# Fitting a nanobody to a Streptomyces regulator

Let's begin with an aspartate. It sits on a helix of our target, a predicted transcriptional regulator from Streptomyces, and our starting nanobody gathers arginines around it. Keep in mind that every structure and binding effect here is computed, not observed.

Here is the target: MRPLGELEAEIMNRLWTWGRPATARDVLVDLGRTRSIAYSTVKTVAEILHRKGLLRREKQGRAWLYEPTCTRQQYTASLMQDALGDNPDPAGALLSFVERMSADEVEALRSALRAAKRRSGT

And here is the starting binder: QVQLQESGGGLVQAGGSLRLSCAASGRTIRNYAMGWFRQAPGKEREFVAAVNQFSDNTYYADSVKGRFTISRDNAKNTVFLQMNSLKPEDTAVYYCAGSRFVGDLYSAENVRYWGKGTQVTVSS

Folding the sequences together gives this model.
Amino acid sequence: MRPLGELEAEIMNRLWTWGRPATARDVLVDLGRTRSIAYSTVKTVAEILHRKGLLRREKQGRAWLYEPTCTRQQYTASLMQDALGDNPDPAGALLSFVERMSADEVEALRSALRAAKRRSGT
Amino acid sequence: QVQLQESGGGLVQAGGSLRLSCAASGRTIRNYAMGWFRQAPGKEREFVAAVNQFSDNTYYADSVKGRFTISRDNAKNTVFLQMNSLKPEDTAVYYCAGSRFVGDLYSAENVRYWGKGTQVTVSS
């Protein structure tokens, strides 16, 4: 399963950080502070993200307002879910993942599992 | 290793309604785009409806807009297609479909997971 392209990621990260709907022009203004990029390129990639279902859009005058359909954490979780689903031995993959963790990371994982259990009521 | 199993097909008179269900097993459908295709005899599978992987946004082929409603229940790991005001041209095998992105569900060649199909027959 494939990660976001470079510009796709830059757009998503800004929209996630801003926490509000934004236009392709809003994204262009911010990207233009550090790189040269055409408005048409930003617009095209925003529409690709919309077609993928990562952005929703609403018309504001002549421009689209874009907003993520998920949080950054939900997107990251979907990548992890998909990677496990591609593996014929997901238990083995999880074991290998855990074996590379520090003690602090293992405790963070245990804390996350406890939190997830409380939310599921099990 | 997702498995998709449709149910709810059958014979119905024109103007009638059917509700299709698609039960998923092996993996949660949460964070996956889900949809329905159909295939009439001698024709290619065509897109019918889809629901976004992260939101409740839905998408429909023009031929079914206003008559069909897709929905999902992530807790039951199930996708539904409510079909109202059925017409003889709706007669087809209906397939549940899944992919990572809803954009992949507009063309049968990009679909990642297919169900087995359920026959819907609409008599005049």
């Amino acid at each position: 399963m494939r990660p976001l392209g470079e510009l796709e990621a830059e757009i998503m990260n800004r929209l996630w950080t801003w926490g509000r709907p934004a236009t392709a022009r809003d994204v262009l203004v911010d990207l233009g502070r550090t790189r040269s990029i055409a408005y048409s390129t930003v617009k095209t990639v925003a529409e690709i993200l919309h077609r993928k279902g990562l952005l929703r859009r609403e018309k504001q005058g002549r421009a689209w307002l874009y907003e993520p359909t998920c949080t950054r954490q939900q997107y990251t979780a979907s990548l992890m879910q998909d990677a496990l689903g591609d593996n014929p031995d997901p238990a083995g993959a999880l074991l290998s993942f855990v074996e590379r963790m520090s003690a602090d990371e293992v405790e963070a994982l245990r804390s996350a599992l406890r939190a997830a259990k409380r939310r599921s009521g099990t | 290793q997702v498995q998709l199993q449709e149910s709810g097909g059958g014979l119905v008179q024109a103007g009638g309604s059917l509700r299709l269900s698609c039960a998923a097993s092996g993996r949660t459908i949460r964070n996956y785009a889900m949809g329905w295709f159909r295939q009439a005899p001698g024709k290619e599978r065509e897109f019918v409806a889809a629901v976004n992987q992260f939101s409740d946004n839905t998408y429909y082929a023009d031929s079914v807009k206003g008559r069909f409603t897709i929905s999902r229940d992530n807790a039951k790991n199930t996708v539904f297609l409510q079909m109202n005001s059925l017409k003889p041209e709706d007669t087809a095998v209906y397939y549940c479909a899944g992919s990572r992105f809803v954009g992949d569900l507009y063309s049968a060649e990009n679909v990642r997971y297919w169900g087995k199909g359920t026959q819907v027959t609409v008599s005049s």

Numbering runs sequentially along each chain, with no antibody scheme. That aspartate is the target's Asp82, met by the binder's CDR1 and CDR3 loops. Nearby, the binder's CDR2 rests against the target's Leu54, Cys70 and Tyr75.

## Asn31Lys/Tyr32Thr/Phe54Ile

Asn31Lys/Tyr32Thr/Phe54Ile is predicted to be highly unfavorable for binding. In CDR1, Asn31 and Tyr32 hydrogen-bond to the target's Gln81 and Asp82, respectively. In CDR2, Phe54 nestles among the target's Leu54, Thr69, Cys70, Tyr75 and Ser78. The variant has no reliable placement, so we cannot tell which swap does the damage.

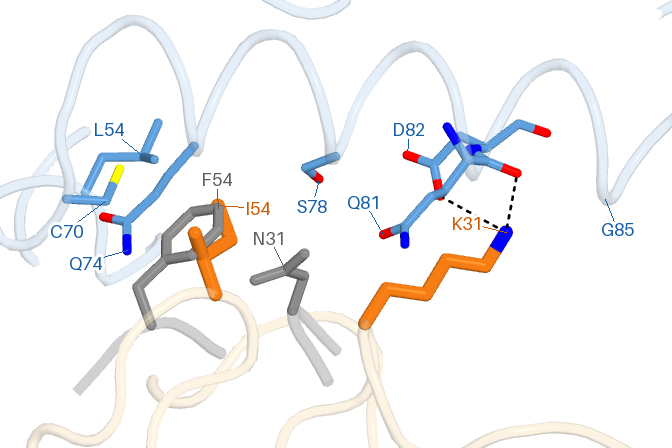
Phe54Ile and Asn31Lys near the target's Leu54, Cys70, Ser78 and Gln81, with old side chains gray, new ones orange and target residues blue. Dashes in these pictures mark polar contacts in a single prediction; the text follows the consensus of the predictions, so the two can differ.

## Tyr32Arg/Phe54Tyr/Gly103Arg

We try Tyr32Arg/Phe54Tyr/Gly103Arg, and modelled binding drops sharply, again without a dependable pose. CDR3's Gly103 normally bonds backbone to backbone with the target's Arg51, so an arginine here may face repulsion. The hydroxyl added to the binder's Phe54 might also crowd its pocket.

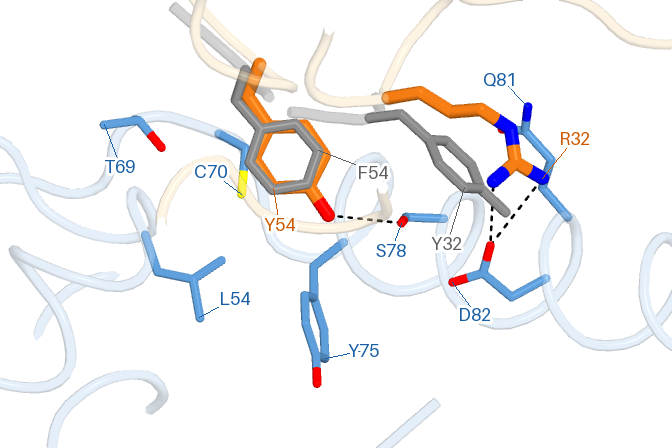
Phe54Tyr and Tyr32Arg, with the target's Leu54, Tyr75, Gln81 and Asp82.

## Arg30Leu/Tyr32Phe/Phe101Lys

After Arg30Leu/Tyr32Phe/Phe101Lys, the binder is predicted to hold on more loosely than the best design so far. Leu30 keeps the backbone bond to the target's Gln81, but Phe32 has no hydroxyl to offer the target's Asp82. In CDR3, Lys101 loses the ring's contact with the target's Leu54 and lies against the target's Lys52, probably an uncomfortable pairing of like charges.

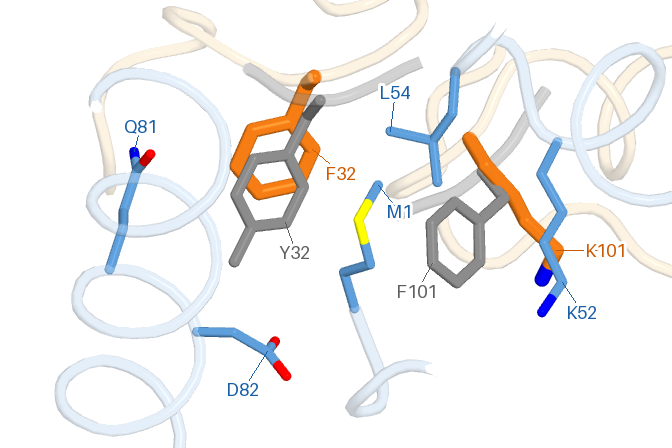
Phe101Lys and Tyr32Phe, with the target's Lys52, Leu54, Gln81 and Asp82.

## Tyr32Leu/Phe101Tyr/Gly103Asp

With Tyr32Leu/Phe101Tyr/Gly103Asp, the computed hold is tighter, and we carry all three swaps forward. Tyr101 keeps the ring against the target's Lys52 and Leu54 while adding hydrogen bonds to the target's Tyr75 and Arg2 backbone. Asp103 forms a salt bridge with that same Arg2 and leans on the target's Arg51 and Lys52, a natural setting for an acid.

These gains plausibly outweigh the losses in CDR1, where Leu32 only grazes the target's Asp82 and backbone bonds to the target's Gln81 disappear.

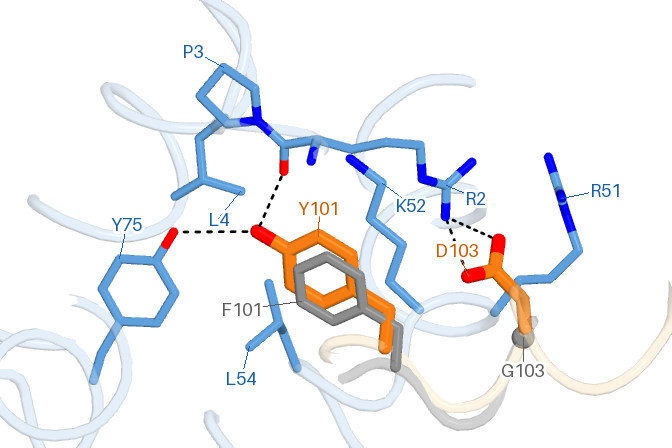
Phe101Tyr and Gly103Asp, with the target's Arg2, Arg51, Lys52, Leu54 and Tyr75.

## Tyr101Asp/Asp103Trp

The Tyr101Asp/Asp103Trp variant behaves, in the model, as a badly compromised binder. It cannot be placed with confidence. Aspartate is probably too short and polar to stand in for the binder's ring, while tryptophan removes the charge that paired with the target's Arg2.

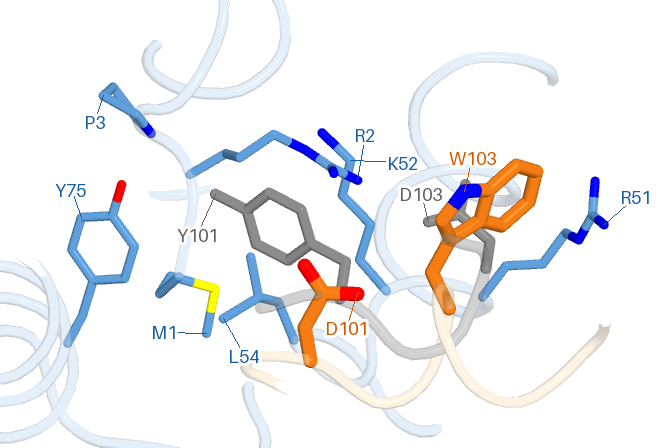
Asp103Trp and Tyr101Asp, with the target's Arg2, Arg51, Lys52 and Tyr75.

## Arg27Asn/Phe54Thr/Arg112Asn

If Arg27Asn/Phe54Thr/Arg112Asn is tested, we expect it to come out behind the best design so far. CDR1's Arg27 forms a salt bridge with the target's Asp82, and CDR3's Arg112 with both Asp82 and Asp86. Neither short, neutral asparagine keeps a steady contact. Thr54 leaves the pocket and just brushes the target's Thr69, and the binder settles into a different pose.

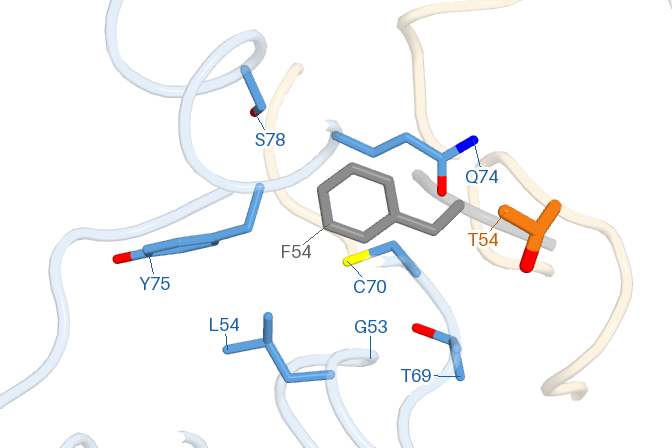
Phe54Thr, with the target's Leu54, Thr69, Cys70 and Tyr75.

## Ile29Val/Ser55Ile

Ile29Val/Ser55Ile is predicted to be favorable, and both swaps are kept. Position 29 in CDR1 has no stable target contact before or after. In CDR2, Ser55 has by now drifted from the target's Thr69, and the larger isoleucine reaches it. That added packing may explain the gain, though an indirect effect of Val29 is possible.

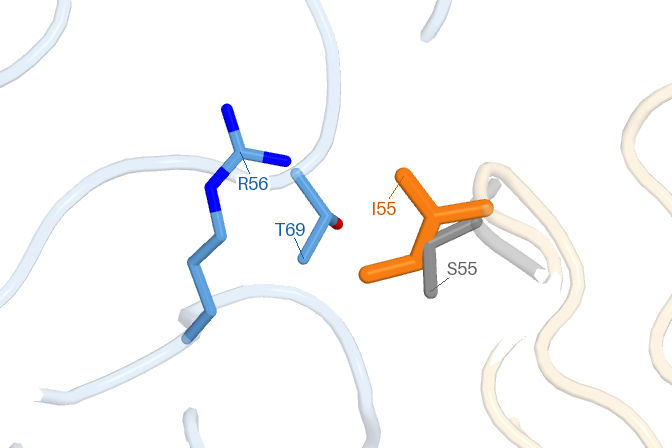
Ser55Ile, with the target's Arg56 and Thr69.

## Ile55Ser/Arg100Ile/Ala108Pro

We try Ile55Ser/Arg100Ile/Ala108Pro, and binding drops, according to the model. Ser55 lets go of the target's Thr69. CDR3's Arg100 has been touching the target's Met1 and Leu79, bonding to its Arg2 backbone and pairing with its Asp82; isoleucine only rests against Asp82. Position 108, also in CDR3, makes no lasting contact either way.

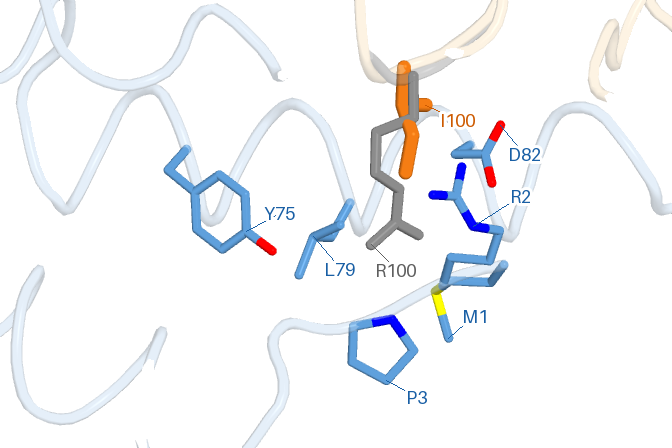
Arg100Ile, with the target's Met1, Arg2, Leu79 and Asp82.

## Arg100Ile/Ala108Pro

After Arg100Ile/Ala108Pro, the binder is expected to hold on about as tightly as the best design so far, which we retain. Ile100 again gives up the salt bridge, but the binder's Tyr113 gains a hydrogen bond to the target's Asp82, perhaps in compensation. This step differs from the previous one only in keeping Ile55, so in this setting isoleucine appears to beat serine there.

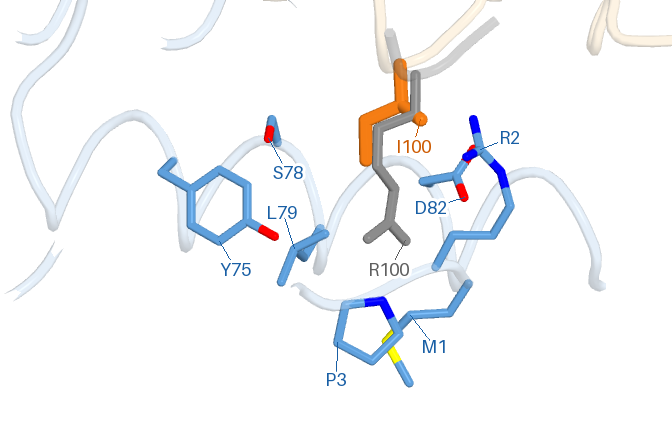
Arg100Ile, with the target's Met1, Tyr75, Leu79 and Asp82.

## Gln53Thr/Phe54Glu/Tyr101Met

With Gln53Thr/Phe54Glu/Tyr101Met, the computed hold is far looser. No trustworthy pose emerges. The swaps remove CDR2's Gln53, which bonds to the backbone of the target's Lys52, along with both rings that touch the target's Leu54. Glutamate likely suits the largely nonpolar pocket poorly, and methionine cannot reproduce the tyrosine's hydroxyl bonds.

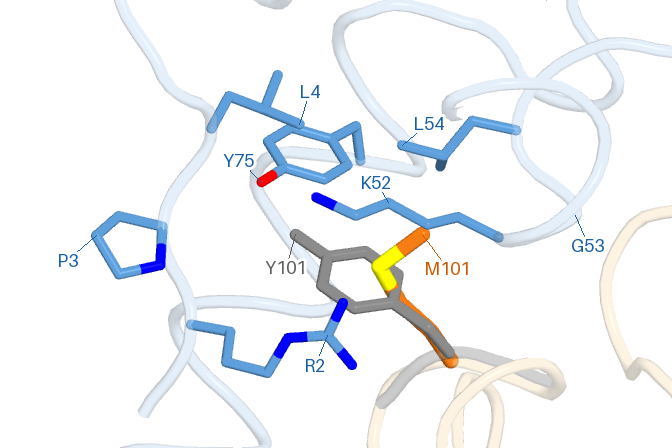
Tyr101Met laid onto the earlier design's pose, with the target's Arg2, Lys52, Leu54 and Tyr75.

## Arg30Lys/Phe54Tyr/Tyr101Asp

The Arg30Lys/Phe54Tyr/Tyr101Asp variant is modelled as a severely weakened binder. It too lacks a credible placement. Arg30 only skims the target's Gln81, so suspicion falls on the two ring positions. Each of those swaps has appeared in an earlier failure, but neither has been tried alone.

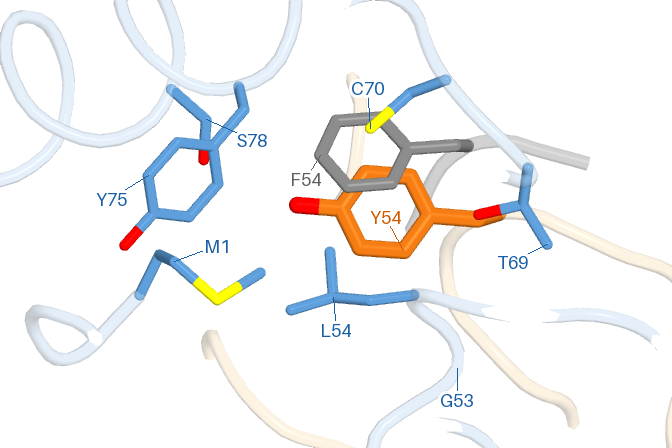
Phe54Tyr, with the target's Leu54, Thr69, Cys70 and Tyr75.

## Gln53Gly/Ile55Ser/Arg100Ile

Put to the test, Gln53Gly/Ile55Ser/Arg100Ile is predicted to come out ahead of the best design so far, and we keep all three swaps. The binder's Gly53 gives up the glutamine's contacts, yet its neighbor Asn52 now packs against the target's Gly53, and Ser55 reaches the target's Thr69. Ile100 lies against the target's Leu79 as well as Asp82, while the binder's Arg27 and Asn31 gain hydrogen bonds to the target's Ser78.

Recall that Ile55Ser/Arg100Ile fared worse alongside Ala108Pro. The difference is glycine at 53 and no proline at 108. Perhaps the glycine lets CDR2 settle differently, but the contacts don't establish that.

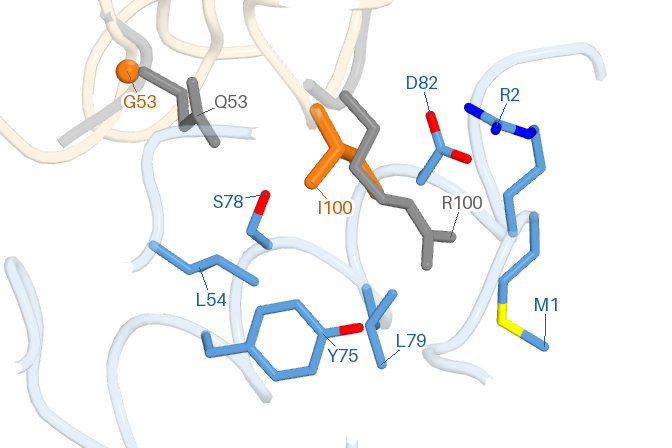
Arg100Ile and Gln53Gly, with the target's Leu54, Tyr75, Leu79 and Asp82.

## Arg27Trp/Asn52His/Tyr113Asn

Arg27Trp/Asn52His/Tyr113Asn is computed to be strongly unfavorable. His52 preserves the asparagine's contacts with the target's Gly53. Trp27, though, abandons the target's Ser78 and Asp82 for its Pro90 and Leu94, and Asn113 loses the tyrosine's hold on the target's Asp82 and Gly85. Backbone bonds from the binder's N-terminus also vanish. The new hydrophobic contact apparently cannot repay these losses.

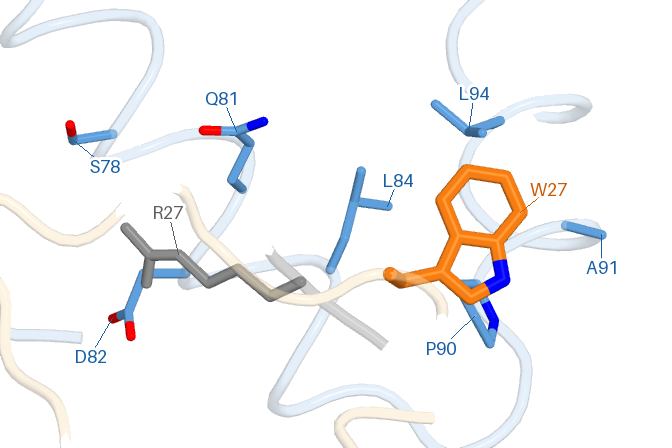
Arg27Trp, with the target's Ser78, Asp82, Pro90 and Leu94.

## Asn31His/Phe54Asp/Arg112Lys

We try Asn31His/Phe54Asp/Arg112Lys, and predicted binding falls steeply. We get no reliable pose to inspect. Asn31 bonds to the target's Ser78 through backbone, and Lys112 retains the charge facing the target's Asp82 and Asp86. That makes the small, charged Asp54, in place of the binder's pocket-filling ring, the likeliest culprit.

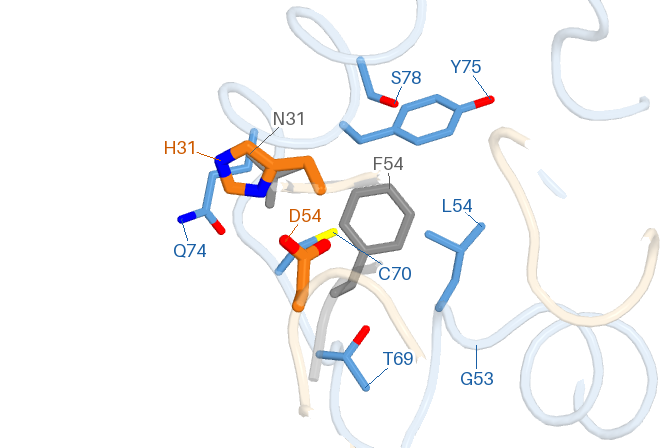
Phe54Asp and Asn31His laid onto the earlier design's pose, with the target's Leu54, Cys70, Tyr75 and Ser78.

## Tyr101Ala/Val102His/Asp103Tyr

After Tyr101Ala/Val102His/Asp103Tyr, the binder is expected to hold on much more loosely than the best design so far. Its position is too uncertain to read. Alanine strips away a ring that by now also touches the target's Leu4. Histidine may disturb Val102's backbone bond to the target's Lys52, and tyrosine removes the acid beside the target's Arg51 and Lys52.

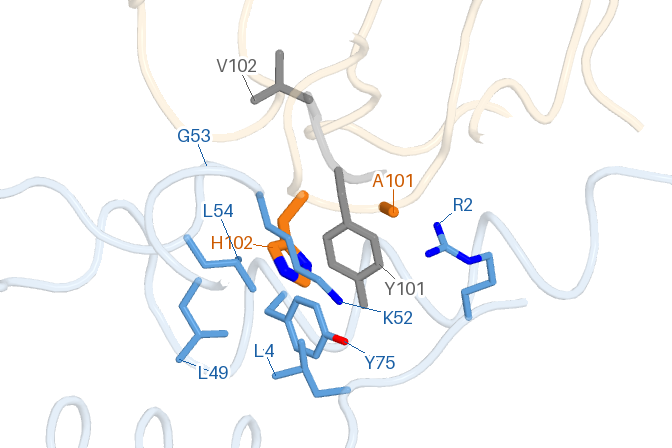
Tyr101Ala and Val102His laid onto the earlier design's pose, with the target's Arg2, Leu4, Lys52 and Tyr75.

## What this target wants

Our best design carries Ile29Val/Tyr32Leu/Gln53Gly/Arg100Ile/Phe101Tyr/Gly103Asp, with position 55 back at serine. It has a confidently modelled interface and is predicted to bind far better than the start.

Here is its sequence: QVQLQESGGGLVQAGGSLRLSCAASGRTVRNLAMGWFRQAPGKEREFVAAVNGFSDNTYYADSVKGRFTISRDNAKNTVFLQMNSLKPEDTAVYYCAGSIYVDDLYSAENVRYWGKGTQVTVSS

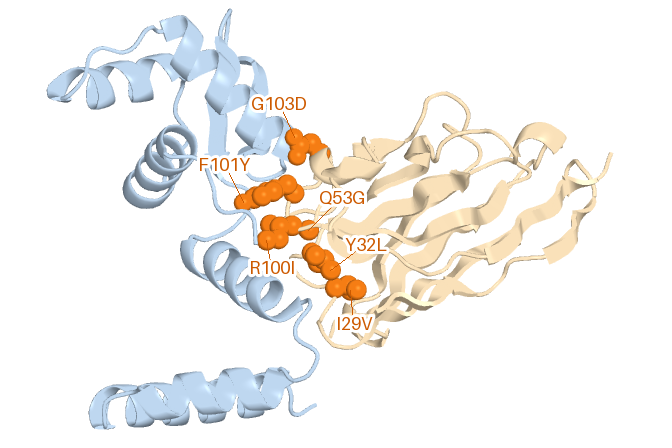
The whole final complex, with the target pale blue, the binder pale orange and side chains that differ from the start as orange spheres.

The predictions favor two rings on the binder: Phe54 in the pocket by the target's Leu54, Cys70 and Tyr75, and Tyr101, which both packs and hydrogen-bonds near the target's Arg2 and Tyr75. Every variant replacing either fares worse, although always with other swaps in play.

They also favor matched charges. The binder's Asp103 lies against the target's Arg51 and Lys52, and its Asp104 now supplies the salt bridge to the target's Arg2. Opposite the target's Asp82, keep the binder's Arg27, Arg112 and Tyr113. Position 100 can do without charge, with isoleucine against the target's Leu79, and the best choice at 55 seems to depend on the other swaps.

What the predictions discourage is putting small or charged side chains in place of those rings, adding bulk at 103, or giving up the polar network around the aspartate where we began.